The target is a serine hydrolase domain-containing protein from flowering plants (Mesangiospermae): MGSLGSGADAADPARRRPRFLCLHGFRTSAEIMRKQVMGKWPADVTARLDLVFADAPFPAEGKSEVEGIFDPPYYEWFQFDKKFTEYRNMDKCLAYIEDLMIKDGPFDGLLGFSQGSILSAALPGLQEQGLALTRVPKIKYLIIIGGAKFLSPTMADKAYAKKITCPSVHFIGDHDFLKAHGEKLI

The starting design is a 66-residue minibinder: MSVFDKSQIQEYKLKSKKSGKSLTVYIHPPPGADTSLLKFILNSFKKLANSKEDDLNDDFLLLFNR

Predicted starting complex, target first:
């Protein structure tokens, strides 16, 4: 069996590239994330991975930090209050991600940026607890860009009840305004 | 407090030769897990950071801070 393309390789579990669901940042989009990753990451990395970029389920309810840099539309995975202690639409967000993973799966890992990285780092623990992603395979890899923890004790007590045991790689920009939050995740 | 076992975390500093900008990469290689993919990813970013002819630095970090 020769390697001919991603589709044929994906049908053979012994030879398929690891498949990652890519979760974009707050008020950005799958297209923005695809352009950044596929255009700027090392080509050998993007060739080695099977990357699926998905739009979050809710249109942005306000201004995006990337307006004027990247084109709309912009989407949100969930909404939060100013203190980051209450989340809105989290149940719909978790169900939406599970549906994506059923429809476009099986997936081996999650690749998350910013808001997407908060979800990516929480989902393995929620899955272990039987609270999310109960109908899909166990998450085997995490690629985390930026990173942060959910601050609400209700969510944090569920998601971080046990340390995450799957292999992960974390990217934190040294001048990123989220640097301290990403390091608290680690 | 930490979501990951800190005793397992490996830290790498990468600095772009083109822009001088830097990022920190952490690898979590739990015992018994296959880390070959994660090490491949790290090494590819190391090679890119050391290239003078790559535009990775500024546009790569836009996902973080512009």
């Amino acid at each position: 069996m020769g390697s001919l393309g991603s589709g044929a390789d994906a049908a053979d579990p012994a030879r398929r590239r690891p498949r990652f669901l890519c979760l974009h940042g707050f008020r950005t989009s799958a297209e923005i994330m695809r352009k950044q990753v596929m255009g700027k990451w090392p080509a050998d990395v993007t060739a080695r991975l099977d990357l699926v970029f998905a739009d979050a389920p809710f249109p942005a309810e306000g201004k995006s930090e990337v307006e004027g840099i990247f084109d709309p539309p912009y989407y949100e995975w969930f909404q939060f209050d100013k203190k980051f202690t209450e989340y809105r639409n989290m149940d719909k967000c978790l169900a939406y991600i599970e549906d994506l993973m059923i429809k476009d799966g099986p997936f081996d890992g999650l690749l998350g940026f910013s808001q997407g990285s908060i979800l990516s780092a929480a989902l393995p623990g929620l899955q272990e607890q039987g609270l999310a992603l109960t109908r899909v395979p166990k998450i085997k890899y995490l690629i985390i860009i930026g990173g942060a923890k959910f601050l609400s004790p209700t969510m944090a007590d569920k998601a971080y009840a046990k340390k995450i045991t799957c292999p992960s790689v974390h990217f934190i920009g040294d001048h990123d305004f989220l640097k301290a939050h990403g390091e608290k995740l680690i | 407090m930490s979501v990951f076992d800190k005793s397992q975390i490996q830290e790498y500093k990468l600095k772009s030769k083109k822009s001088g900008k830097s990022l920190t990469v952490y690898i979590h290689p739990p015992p018994g897990a296959d880390t070959s993919l994660l090490k491949f990813i790290l090494n590819s970013f190391k090679k890119l950071a050391n290239s003078k002819e790559d535009d990775l630095n500024d546009d790569f970090l836009l996902l973080f801070n512009r």

The site centres on the target's strand from Ser168 to Gly173, which pairs with the binder's second strand. The binder's N-terminal loop lies against target Tyr160, Ile164 and Leu185, its first helix covers a patch including target Phe20, Pro42 and Tyr141, and its second helix reaches target Phe70 and Phe113. Every structure here is predicted, and every binding outcome is inferred from those predictions, with nothing measured. Each design is compared with its parent, the best sequence so far.

The first design carries L37R in the first helix, and predicted binding is about the same. Leu37 sits against target Pro18, Phe20, Arg48, Leu49 and Tyr141. Arginine keeps Pro18 and Tyr141 and adds a hydrogen bond to the backbone of target Ala14, which may offset the lost packing. The starting design remains the parent.

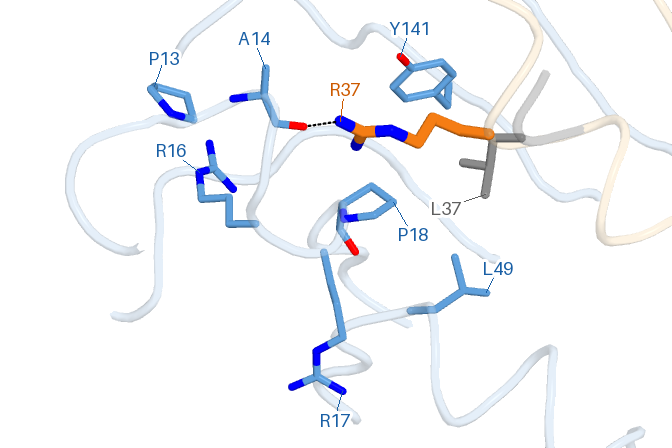
L37R near target Ala14, Pro18 and Tyr141, with the old side chain in gray, the new one in orange and target residues in blue. These views use one predicted model apiece and draw its polar contacts as dashes; the discussion ignores those that don't recur across predictions.

With V3P, in the N-terminal loop, predicted binding is stronger. Valine touches target Lys149, Tyr160, Ile164 and Leu185. Proline keeps only Tyr160 and Ile164, including the backbone hydrogen bond to Ile164, but its neighbours gain: binder Ser2 bonds to the backbone of target Leu185, and binder Phe4 reaches target Ala121. Proline restricts the backbone, so it may hold the loop in a shape that suits this surface. This design becomes the parent.

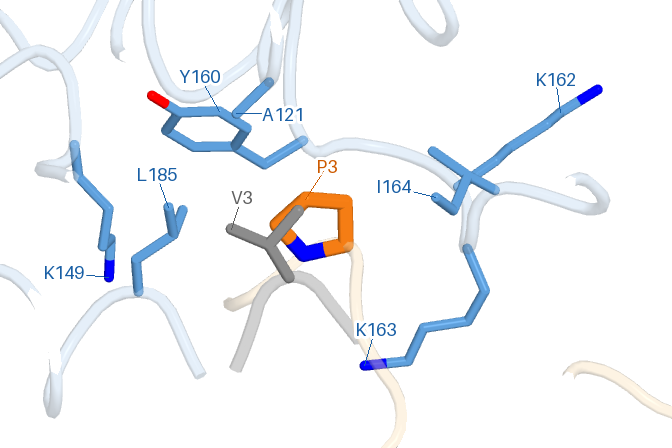
V3P beside target Tyr160, Ile164 and Leu185.

N57Y+F60L, in the loop between the helices, leaves predicted binding essentially unchanged. Asn57 only grazes target Lys40, and tyrosine finds no lasting partner. Phe60 rests on that same lysine in the parent, whereas leucine just brushes target Trp41 and Ile145. Neither new side chain gains a firm hold, and neither is kept.

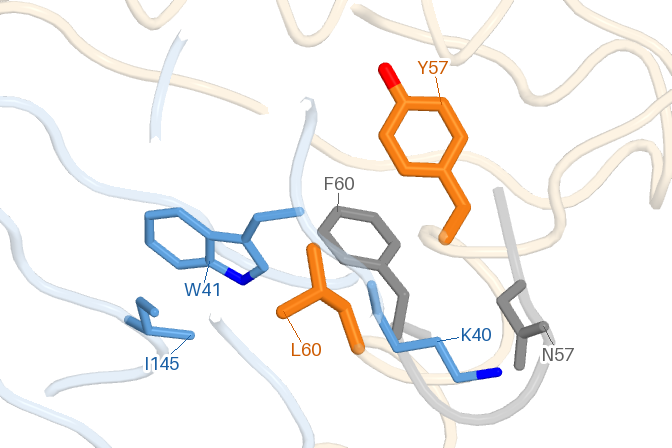
N57Y+F60L with target Lys40, Trp41 and Ile145.

Next comes L38M in the first helix, with no real change in predicted binding. Methionine lies against target Tyr141, Pro167, Ser168 and Val169 just as leucine does, so the two similarly sized hydrophobic residues appear to do the same job. The parent keeps leucine.

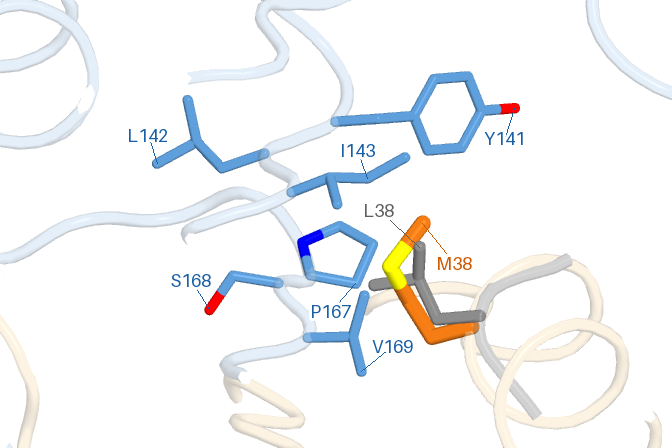
L38M among target Tyr141, Pro167, Ser168 and Val169.

For L61F, in the second helix, predicted binding stays level. Neither leucine nor phenylalanine makes steady contact with the target in this background, which probably leaves the larger ring little to contribute. The mutation is dropped.

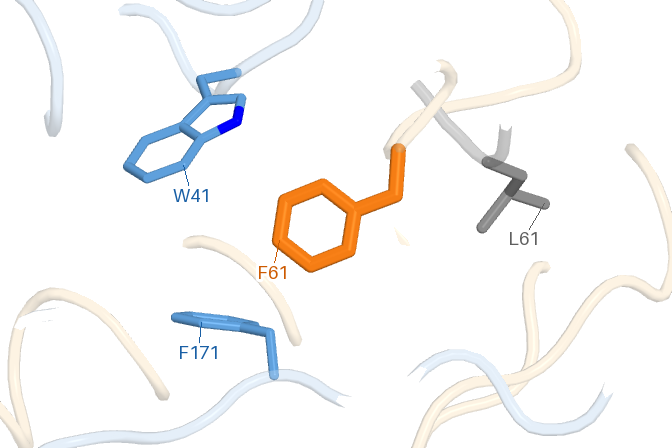
L61F shown with target Trp41 and Phe171.

L38M+D59A pairs the first-helix methionine with a mutation between the helices, and predicted binding is stronger. Met38 again keeps leucine's partners. Asp59 only skims target Gln36 and Lys40 in the parent, while Ala59 makes a backbone hydrogen bond to target Trp41. Next door, binder Asp58 gains a backbone hydrogen bond to target Gln36 and settles against Lys40.

Because L38M alone makes no difference on this parent, the comparison points to D59A, either by itself or together with methionine. A small, uncharged side chain may let the loop backbone sit more snugly. Both mutations pass into the new parent.

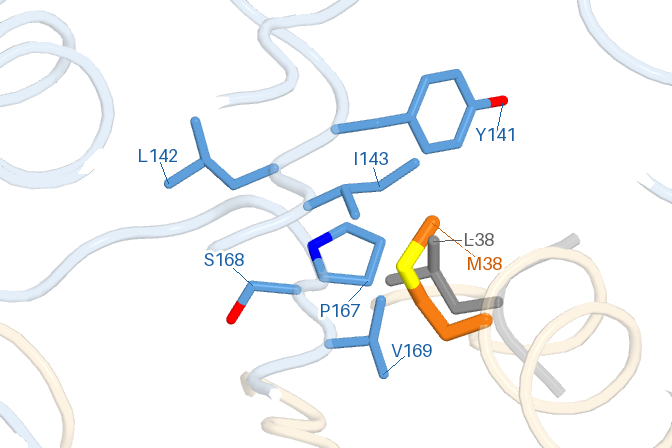
The L38M mutation of this pair, with target Tyr141, Pro167 and Val169.

Predicted binding holds steady with L61F+F64D, both in the second helix. Leu61 now touches target Phe70, and phenylalanine extends that contact to Ile69. Phe64 is only at the fringe of target Gly173, and aspartate has no stable partner, so removing this ring seems to sacrifice little. The parent stays as it is.

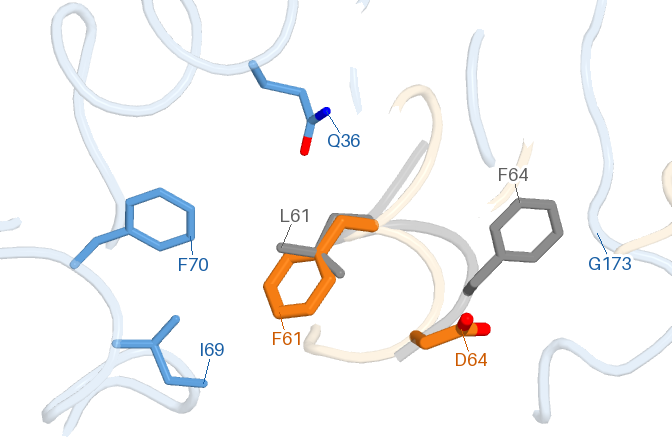
L61F+F64D with target Ile69, Phe70 and Gly173.

K6T+A59L alters two loops and makes predicted binding weaker. Lys6 lies along target Ile186, which the shorter threonine hardly reaches. Leu59 presses against target Trp41 but lacks alanine's backbone hydrogen bond to it, and binder Asp58 loses its bond to target Gln36. Extra bulk may displace the loop, although the cost cannot be assigned to either mutation alone. Both are discarded.

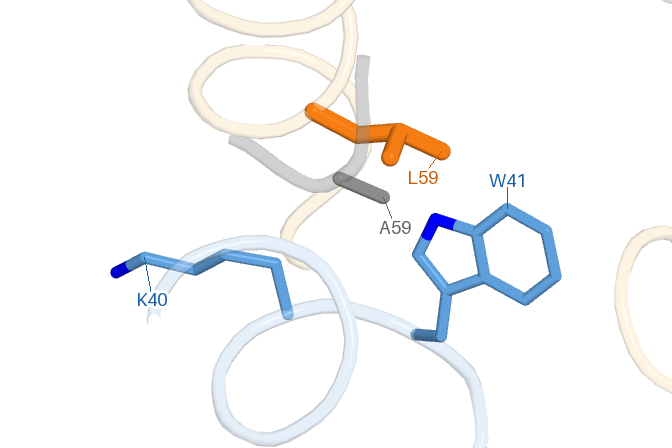
A59L next to target Lys40 and Trp41.

S44E, in the first helix, has little effect on predicted binding. The binder's serine touches target Pro42 and hydrogen-bonds to target Asp44. Glutamate spreads across target Pro42, Asp44 and Val45, but replaces that bond with a close approach of negative charges. Added packing and poorer electrostatics may cancel, and serine stays.

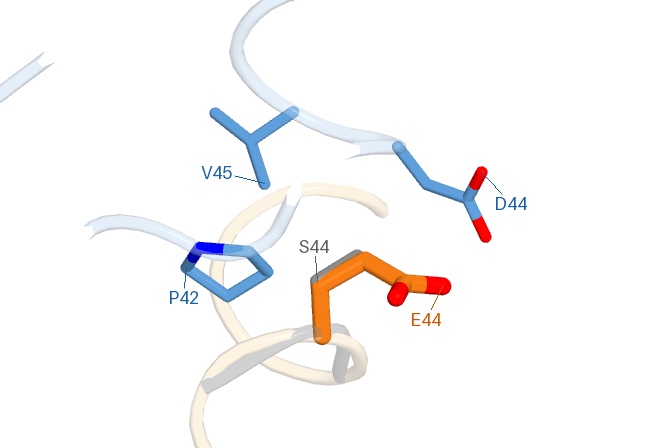
S44E with target Pro42, Asp44 and Val45.

L61F returns alone on the current parent, and predicted binding is much the same. The ring adds target Ile69 to leucine's contact with Phe70, yet the wider footprint brings no evident benefit. It is not carried forward.

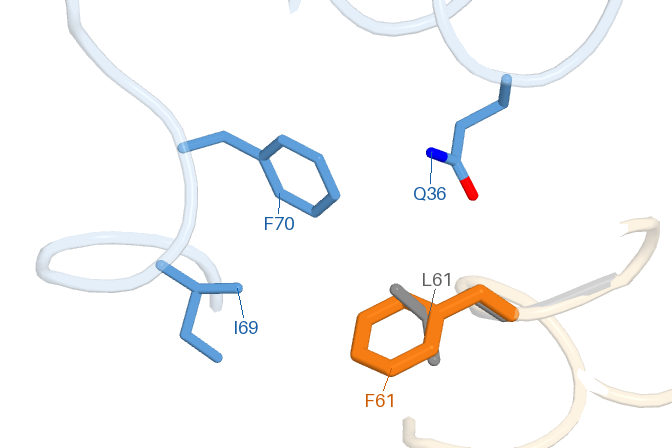
L61F near target Gln36, Ile69 and Phe70.

L37K+R66K places lysines in the first helix and at the C-terminus. Predicted binding is weaker. Lys37 gives up target Phe20, Arg48 and Leu49, while touching Pro18 and hydrogen-bonding to Tyr141. In the parent, binder Arg66 hydrogen-bonds to target Ser114 and the backbone of Gly146, lies against Leu178 and forms a salt bridge with Asp176. Lys66 loses all of these and rests on target Glu65 and Phe177.

Lysine preserves the charge but lacks arginine's flat guanidinium group, which can donate hydrogen bonds in several directions. The earlier tolerance of L37R makes R66K the likelier cause, though no design isolates it. The parent is retained.

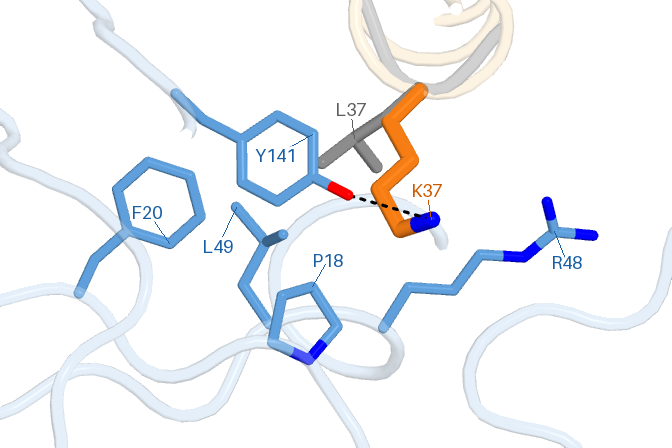
L37K with target Pro18, Phe20, Arg48 and Tyr141.

Near the N-terminus, S2G gives predicted binding comparable to the parent's. Glycine keeps the backbone hydrogen bond to target Lys163 but loses serine's bonds to the backbones of target Leu185 and Ile186. The hydroxyl thus looks dispensable, perhaps because water can replace it. Serine remains in the parent.

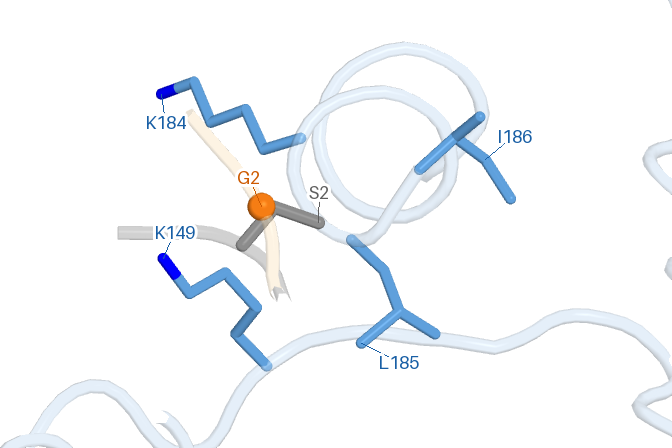
S2G beside target Leu185 and Ile186.

S22T+L61F changes the second strand and second helix without an appreciable shift in predicted binding. Threonine preserves serine's backbone and side-chain hydrogen bonds to target Asp174 and adds some packing there, as suits a residue with the same hydroxyl and an extra methyl. Phe61 again spans target Ile69 and Phe70. Neither mutation is adopted.

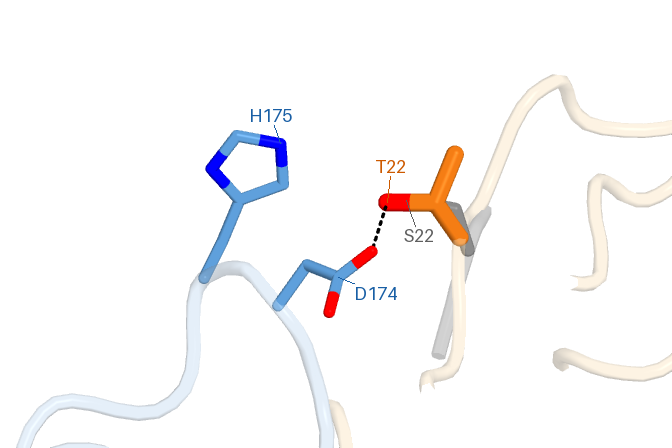
S22T with target Asp174 and His175.

With L37A+L48M, both in the first helix, predicted binding is roughly unchanged. Alanine loses all of Leu37's steady contacts, while Met48 keeps leucine's contact with target Pro42 and adds Trp41. Methionine could be compensating, but together with L37R the result suggests that Leu37 matters less than its packing implies. The parent keeps both leucines.

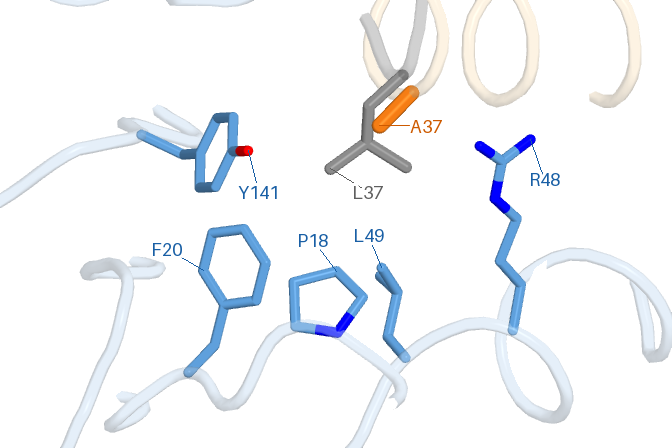
L37A with target Phe20, Arg48, Leu49 and Tyr141.

L37E puts a negative charge in the first helix, and predicted binding stays about where it is. Glutamate exchanges leucine's largely hydrophobic patch for contact with target Pro18 and a salt bridge to target Arg48. The trade appears to be even, so leucine stays.

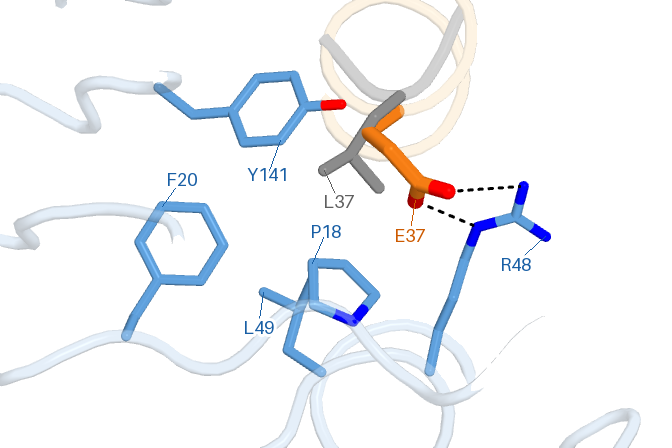
L37E near target Pro18, Phe20 and Arg48.

The best design overall is V3P+L38M+D59A, whose predicted binding is far stronger than that of the start and whose interface is modelled with confidence: MSPFDKSQIQEYKLKSKKSGKSLTVYIHPPPGADTSLMKFILNSFKKLANSKEDDLNDAFLLLFNR

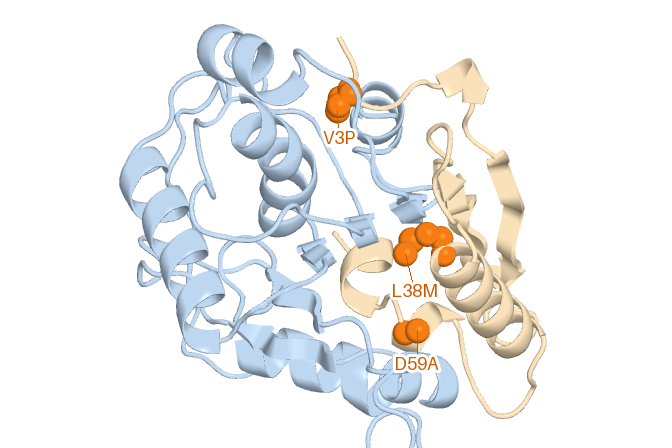
The final complex, with the target in pale blue, the binder in pale orange and the side chains of V3P+L38M+D59A as orange spheres.

The predictions favor a binder whose residues 22 to 28 pair, backbone to backbone, with the target from Ser168 to Asp174. Aromatic side chains support that pairing: binder Phe4 against target Ile164 and His170, binder Tyr26 against target His170 and Ile172, and binder Phe45 against target Trp41 and Phe171. These aromatics are never mutated, so their importance is inferred from contacts alone.

The clearest preferences lie in the binder's loops. The predictions favor proline at position 3, against target Tyr160 and Ile164, and a small, neutral alanine at 59, with its backbone bonded to target Trp41. That alanine is tested only alongside Met38, which covers the same patch as leucine. Arginine at 66 looks worth keeping for its polar network with target Ser114, Gly146 and Asp176.

Changes to avoid are a bulkier residue at binder position 59 combined with a shorter one at 6, and lysines at both 37 and 66. Otherwise, position 37 tolerates quite different side chains, and a larger ring at 61 adds contact without strengthening predicted binding. On this target, how the loops sit appears to count for more than added side-chain bulk.